User: The target is the PCI domain of eukaryotic translation initiation factor 3 subunit M from Dictyostelium discoideum.

Target sequence: QRMLSHQFLVKYLQTFTKEDSQEAQEDAVRVCIESISLQELYQSDYLLDLPAVQYLEGSTVSANSLTYELMKIFATEQLDSFLQFQQKNPNFLSTIGLSNDDCLQKIRLLSLATLTSEQSKVPYSLISKMLQIDENEVEMWVINAMEGDLLDAKLDQLNRIVNVNSSTQ

Starting nanobody, numbered sequentially along the chain: EVQLVESGGGLVQPGGSLRLSCTASGMTSNILLIGWYRQAPGNQRELAATIVGSDDIVYADSVKGRFTISRDKNTVYLQMNSLKPEDTAVYYCHLLRVKLLRGKPFYWGQGTQVTVSS

Predicted structure:
């Protein structure tokens, strides 16, 4: 099971210190990629505490530092930064086995969950601007979030408002 | 972390005007949203106006044409004109920033009361 393998890798990386992190670079890169590719994994900020992952930030190997940058974008839910990353590095995602569409979907769903966690009534226009989508796409994104159990809500199509019962952070 | 201090609320007659201000201090880089929500007695908190990113603005339908949101550095303003009794609420400054490992991404002010009554 991919999630169990991921959790084992995290535990393994927890055994490394700042002084021996260089030896775990390949595993640190792999755990970062997994945190993005696993669709059921919505929280990845625990990676920022791992010395072996922190070591990647300063790496002179561009693939390592780009992987760290990408992981951080997802852990901090920075949609604008992801879009800029794609423009700046148009082929990088494919070199590490990630789909542009899957990544964009994931970061938009994370952004929607965070946006709705503080509000019980969310206008479609706010969702549209935050996710950088056409307003006519908002209902699809909300339905997708509900199917993934990120959001419990009802659509008010007449008033163009999402009525939120609960949201996963 | 981030502190939000509101001012400008008060009692005003219908048709009057008020200007709310909110100053953000602390870790105020990388703001995704900054704006105003309101909560009338017995109701849920709802958006009044917010700035998305650097200059995209969203208004609730109930305030369009009457309220204007603007921002100067770390201070956001809500100019409220043609006030109605229905605008009576506690107005909360709201800030959503990029998520940080040790910090929460959203912050609320303490609220400032706006009362529109003759």
């Amino acid at each position: 099971q991919r999630m169990l393998s991921h959790q084992f890798l995290v535990k393994y990386l927890q055994t490394f210190t700042k002084e021996d992190s260089q030896e775990a670079q390949e595993d640190a890169v792999r755990v970062c990629i997994e945190s993005i590719s696993l669709q059921e994994l919505y929280q990845s900020d625990y990676l920022l505490d791992l010395p072996a992952v922190q070591y990647l930030e300063g790496s002179t190997v561009s693939a390592n530092s780009l992987t760290y940058e990408l992981m951080k974008i997802f852990a901090t839910e920075q949609l604008d930064s992801f879009l800029q990353f794609q423009q700046k590095n148009p082929n990088f995602l494919s070199t590490i086995g990630l789909s542009n569409d899957d990544c964009l979907q994931k970061i938009r769903l994370l952004s929607l969950a965070t946006l709705t966690s503080e509000q019980s009534k969310v206008p479609y226009s706010l969702i549209s601007k935050m996710l950088q989508i056409d307003e006519n796409e908002v209902e699809m994104w909300v339905i997708n979030a509900m199917e993934g159990d990120l959001l419990d809500a009802k659509l008010d199509q007449l008033n163009r408002i999402v009525n939120v019962n609960s949201s996963t952070q | 972390e981030v502190q939000l201090v509101e001012s400008g609320g008060g009692l005003v007659q219908p048709g009057g005007s008020l200007r709310l201000s909110c100053t953000a201090s602390g870790m105020t880089s990388n703001i995704l949203l900054i704006g105003w929500y309101r909560q009338a007695p017995g109701n849920q908190r709802e958006l009044a106006a917010t700035i998305v990113g650097s200059d995209d603005i969203v208004y609730a339908d109930s305030v369009k044409g009457r309220f204007t949101i603007s921002r100067d550095k770390n201070t956001v303003y809500l100019q409220m004109n043609s006030l109605k009794p229905e605008d009576t609420a506690v107005y909360y400054c709201h800030l959503l920033r990029v998520k940080l490992l040790r910090g929460k991404p959203f912050y609320w002010g303490q609220g400032t009361q706006v009362t529109v009554s003759s």

Model: All structures and binding effects here are predictions, not measurements, and may be mistaken.

User: What happens with L to R at position 32 and V to S at position 98 of the nanobody?

Model: The mutant ranks better than the start and becomes the incumbent. In CDR1, L32 only grazes target M130, whereas R32 rests against it and forms a salt bridge with target D80. In CDR3, V98 lies against target T76 and Q78, while S98 makes a backbone hydrogen bond to Q78. Binder R97 and L100 gain backbone hydrogen bonds to target Q78 and T76, respectively, though binder K99 loses its salt bridge with target E77. This comparison cannot credit either mutation alone.

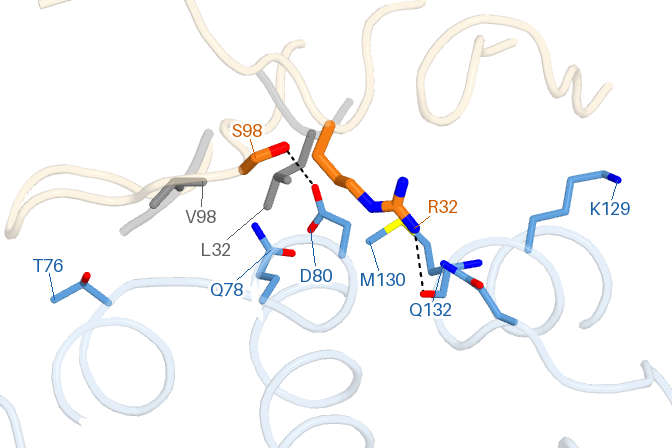
L to R at position 32 and V to S at position 98 near target Q78, D80 and M130, with old side chains gray, new ones orange and target residues blue. The close-ups each come from a single predicted structure, whose polar contacts are dashed; the discussion ignores those that don't recur across predictions.

User: What about P to E at position 105?

Model: It ranks worse than the incumbent. P105 in CDR3 brushes target T114 and S117. Glutamate gains a hydrogen bond to target Q169, but binder R97 and S98 lose their backbone bonds to target Q78. Proline's rigidity may help hold the loop in place.

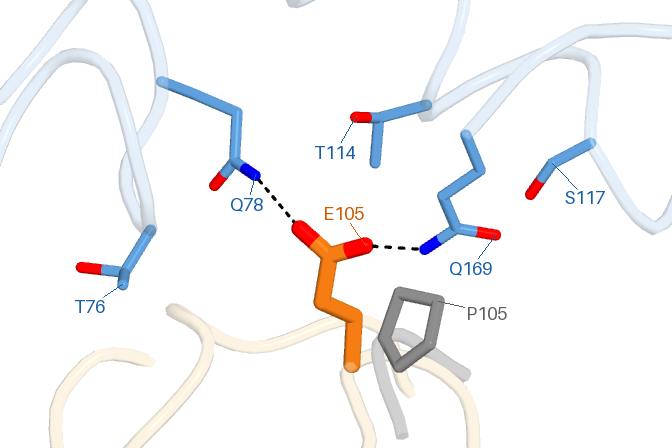
P to E at position 105, with target Q78, T114, S117 and Q169.

User: And D to A at position 56?

Model: The calculation disfavors it. D56 in CDR2 lies against target K129, which alanine hardly reaches, and binder S98 loses its backbone bond to target Q78. An acidic side chain probably suits the neighboring lysine better than a methyl group does.

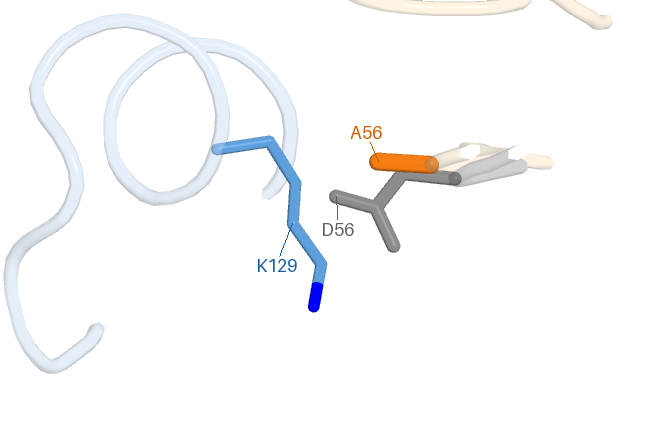
D to A at position 56, beside target K129.

User: How does L to W at position 100 fare?

Model: This mutant is predicted to bind more tightly and becomes the incumbent. Both CDR3 residues touch target T76 and share a backbone-to-backbone hydrogen bond with it, but tryptophan also covers target E77 and Q78. Binder S98 now bonds backbone to backbone with Q78, and binder L101 meets target K72. The broad indole ring plausibly helps by covering more surface while preserving the backbone pairing.

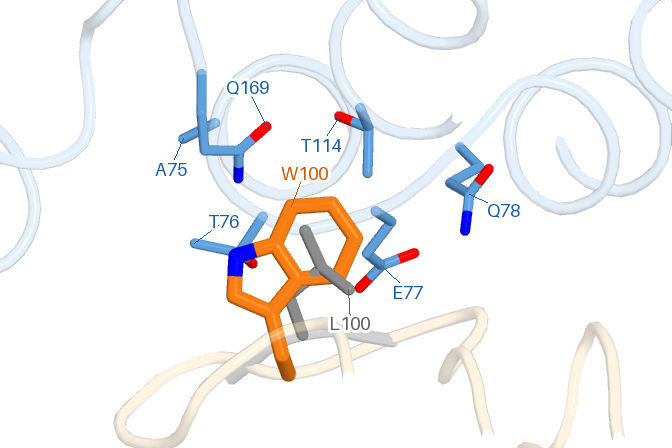
L to W at position 100, with target T76, E77, Q78 and T114.

User: What does V to Q at position 52 do?

Model: The modelled interaction gets much weaker. V52 in CDR2 sits against target K129. With glutamine, the nanobody adopts a different pose, in which Q52 touches target L155 and hydrogen bonds to its backbone. A compact nonpolar group may fit better along the lysine's hydrocarbon stem than a longer, polar one.

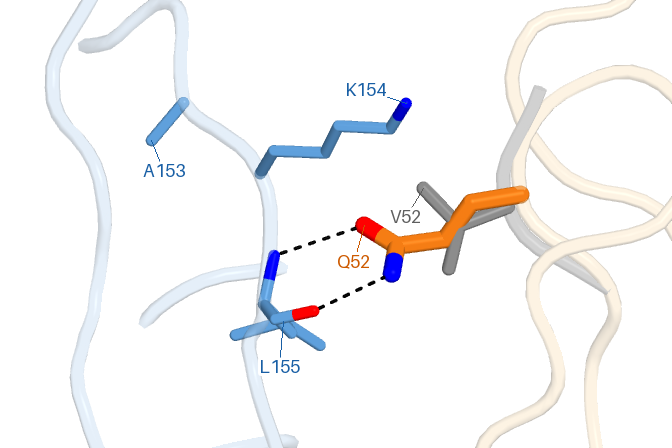
V to Q at position 52 near target A153, K154 and L155, with the old binder laid onto the mutant's pose.

User: Suppose L to E at position 33 comes with R to L at position 97?

Model: The pair ranks far worse, and the mutant cannot be placed reliably on the target. In the incumbent, L33 in CDR1 nestles against target L126 and M130, and R97 in CDR3 makes a backbone bond to target Q78. Putting a charge against that hydrophobic patch could be costly, but the two mutations are not separated.

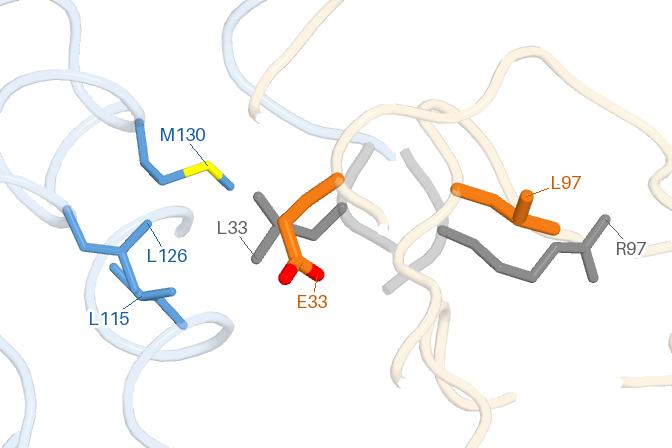
L to E at position 33 and R to L at position 97, with target L115, L126 and M130.

User: What about K to Y at position 99?

Model: It is strongly disfavored by the calculation. K99 in CDR3 leans on target E77, whereas tyrosine only skims target T76. Binder R102 gains a salt bridge with target D49, but the incumbent's bridge from D56 to target K129 disappears, as do the S98 backbone bond to target Q78 and the W100 contact with E77. A flexible, positive side chain seems better suited beside that glutamate.

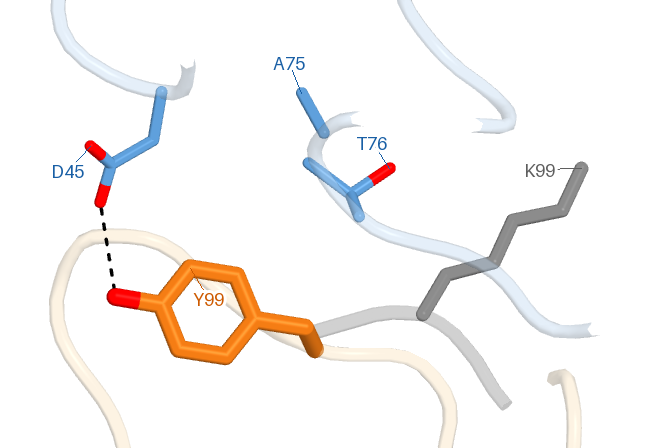
K to Y at position 99 near target D45, A75 and T76, with the old binder laid onto the mutant's pose.

User: And F to H at position 106?

Model: The modelled interaction gets stronger, making this the incumbent. F106 in CDR3 rests on target S117 and E118. Histidine keeps the E118 contact, adds target L115, and hydrogen bonds to S117 and the backbone of target T114. Its ring nitrogens likely satisfy polar groups that phenylalanine can only cover.

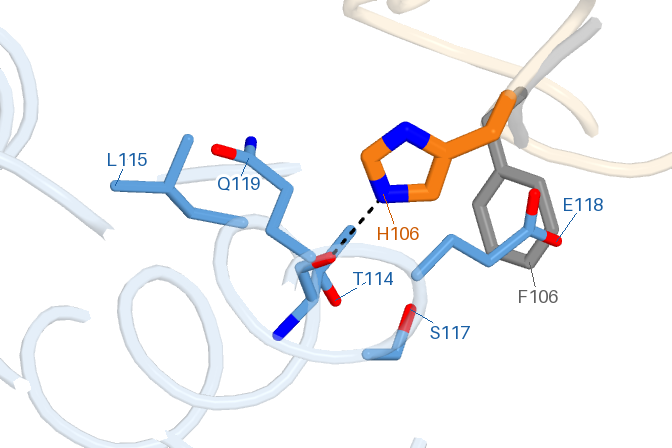
F to H at position 106, with target T114, L115, S117 and E118.

User: How about W to S at position 100 together with P to M at position 105?

Model: Binding is predicted to be much weaker. In the incumbent, W100 spans target T76, E77, Q78 and T114, and P105 also touches T114. Neither replacement keeps a consistent contact, the pose shifts, and binder D56 loses its salt bridge with target K129. The lost aromatic surface, a looser loop or both could be responsible.

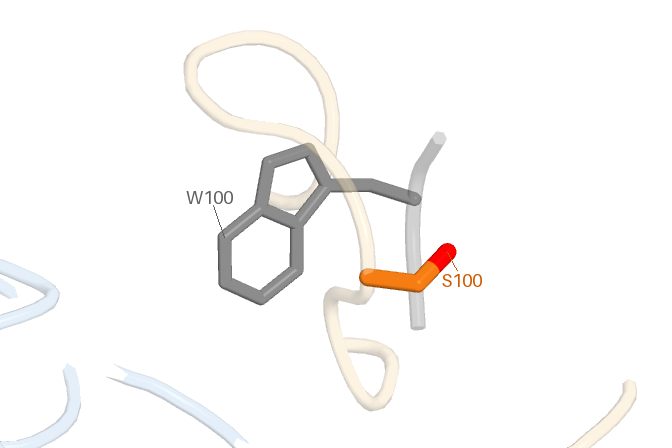
W to S at position 100, with the old binder laid onto the mutant's pose and no target residue close enough to draw.

User: What comes of D to M at position 56 with L to R at position 96?

Model: This mutant ranks far worse and has no dependable modelled pose. Methionine cannot reproduce the salt bridge from binder D56 to target K129. Arginine brings a long, charged side chain where L96 in CDR3 lightly touches target Q78, T114, L115 and M130. Either change might disrupt the fit.

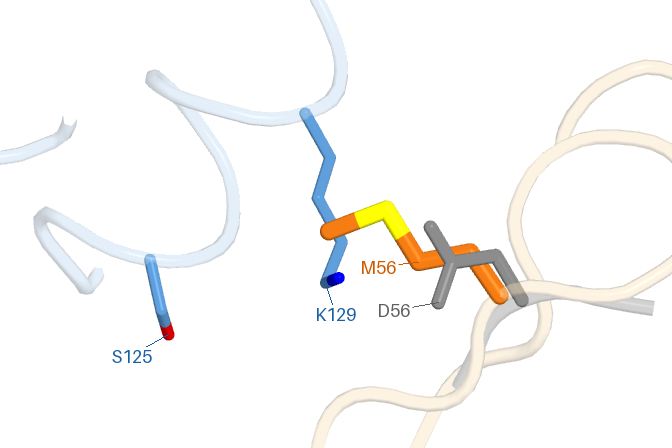
D to M at position 56 near target S125 and K129, with the mutant laid onto the incumbent's pose.

User: And R to Y at position 102?

Model: The ranking is about the same, so the incumbent stays. R102 in CDR3 hydrogen bonds to the backbone of target L48, while tyrosine lies against that residue instead. The contacts may be comparable, or neither may matter much.

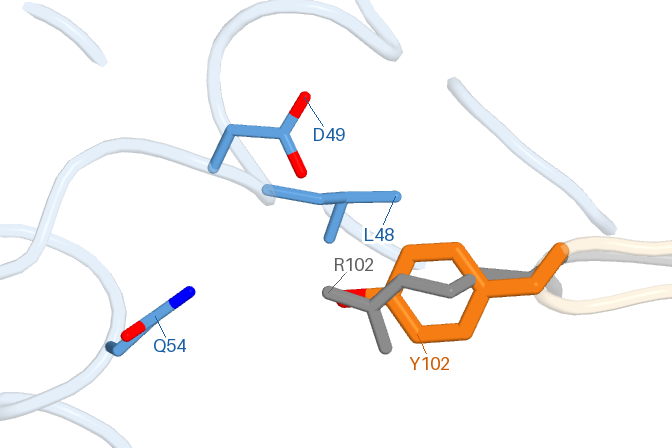
R to Y at position 102, with target L48, D49 and Q54.

User: What does L to S at position 96 do?

Model: The calculation strongly disfavors it. Of leucine's light contacts with target Q78, T114, L115 and M130, serine retains only Q78. Binder L33 also loses target L126, and binder L101 loses target K72. Leucine's own contacts hardly explain so large an effect, so its bulk may support neighboring binder residues.

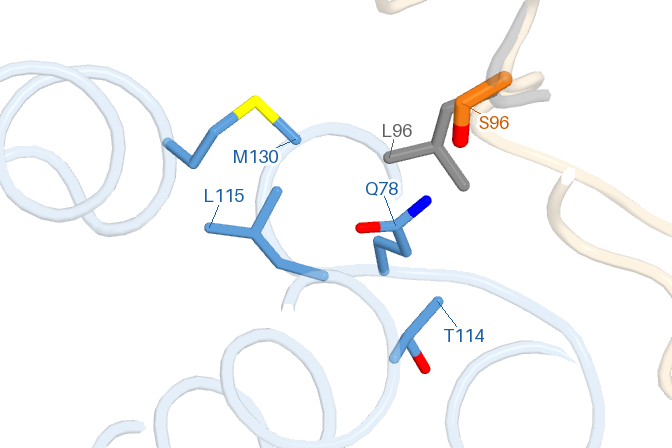
L to S at position 96, with target Q78, T114, L115 and M130.

User: What about L to F at position 33 plus H to Y at position 106?

Model: Together they are predicted to bind much more weakly. F33 keeps leucine's contacts with target L126 and M130 and adds target L115. Y106 trades histidine's hydrogen bonds for ones to target Q119 and the L115 backbone, while binder V52 loses target K129. The larger rings may strain the fit despite the new contacts, though neither is tested alone.

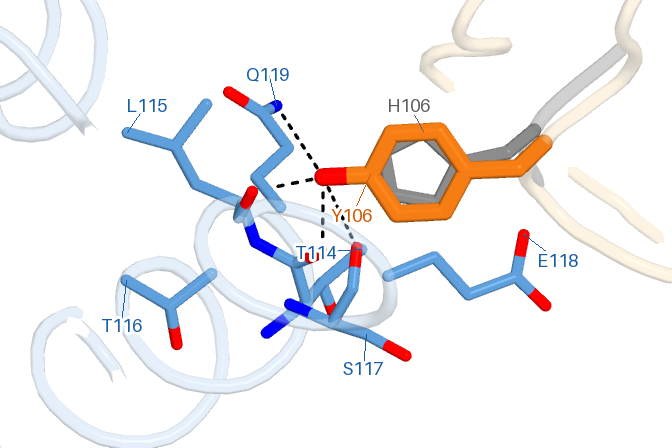
H to Y at position 106, with target T114, L115, S117 and Q119.

User: How does R to H at position 102 compare?

Model: The modelled interaction is essentially unchanged, and the incumbent stays. Histidine gives up arginine's bond to the backbone of target L48 and finds no lasting partner. Taken with the tyrosine mutant, this suggests that the side chain here contributes little.

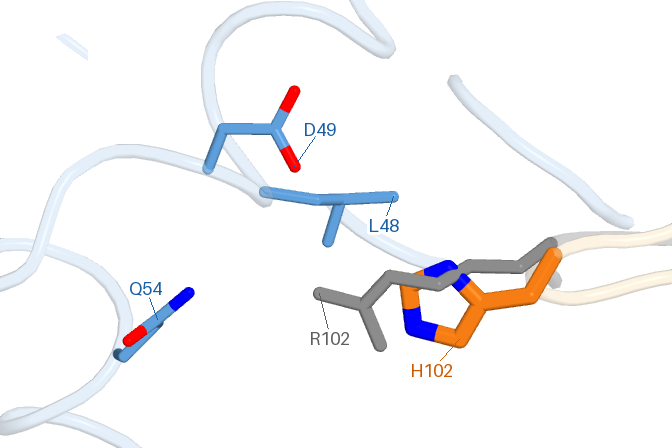
R to H at position 102, with target L48, D49 and Q54.

User: And T to E at position 50?

Model: It ranks far worse, leaving the nanobody's placement uncertain. T50 in CDR2 just brushes target L126. There is probably little room beside that leucine for a longer side chain whose charge needs water or a partner.

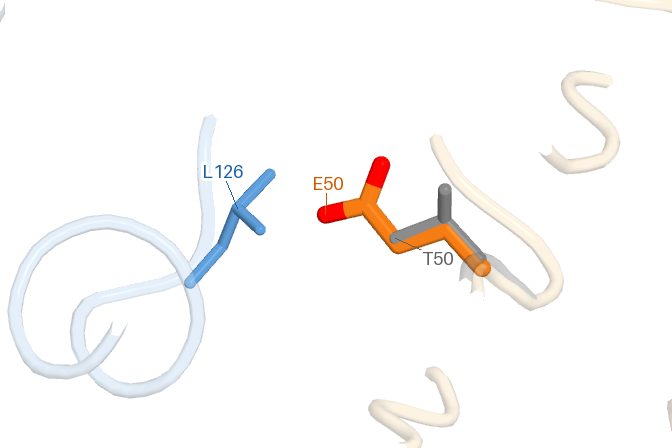
T to E at position 50 near target L126, with the mutant laid onto the incumbent's pose.

User: What happens with R to F at position 32?

Model: The calculation has no clear preference, so arginine stays. Phenylalanine loses the salt bridge with target D80 but keeps the contact with target M130. Elsewhere, gains and losses may offset each other: binder L96 settles against target L115, for example, while binder R97 loses its backbone bond to target Q78.

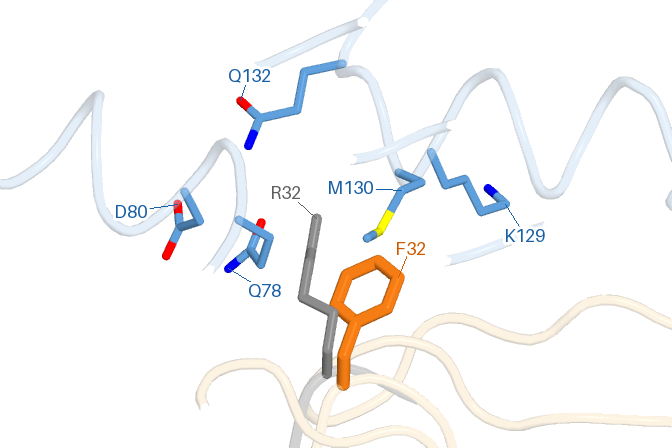
R to F at position 32, with target Q78, D80 and M130.

User: And R to L at position 32?

Model: Restoring the starting residue ranks about level with the incumbent, which is kept. Leucine rests against target Q78 and M130 without the bridge to target D80. That bridge therefore looks dispensable. The result also hints that serine at position 98 drives the earlier paired gain, although the rest of the binder now differs.

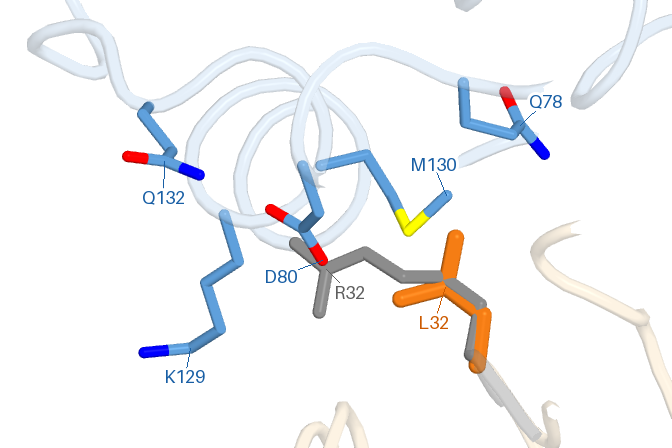
R to L at position 32, with target Q78, D80 and M130.

User: Which design is best overall?

Model: It carries L to R at position 32, V to S at position 98, L to W at position 100 and F to H at position 106. It ranks far better than the start, and its interface is predicted with confidence.

Final sequence: EVQLVESGGGLVQPGGSLRLSCTASGMTSNIRLIGWYRQAPGNQRELAATIVGSDDIVYADSVKGRFTISRDKNTVYLQMNSLKPEDTAVYYCHLLRSKWLRGKPHYWGQGTQVTVSS

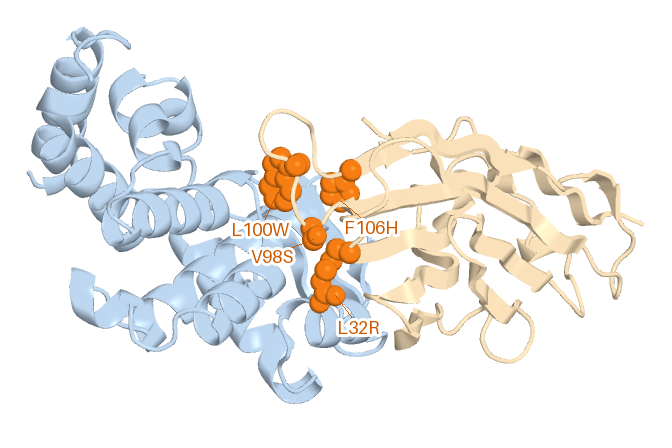
The final complex, with the target pale blue, the binder pale orange and side chains that differ from the start as orange spheres.

User: What does this target want from a binder?

Model: The predictions favor a CDR3 that makes backbone hydrogen bonds along target T76 to Q78, with a broad aromatic at binder position 100 and a small polar ring at 106 facing target T114 and S117. They support keeping binder L96, K99 and P105, and possibly a small residue at 98.

Around target L126, K129 and M130, they favor a small uncharged residue at binder position 50, a compact hydrophobe at 52 and an acid at 56. Leucine appears suitable at 33, though it changes only in paired mutants. Framework residues Y37, Q44, L47 and W108 contact the target stretch from E118 to P123, but their preferences are untested. Binder positions 32 and 102 tolerate the alternatives tried.

The predictions argue against adding charge beside the hydrophobic patch at target L126 and M130, shrinking binder L96, enlarging 33 and 106 together, or gaining a new contact at the expense of CDR3's backbone bonds.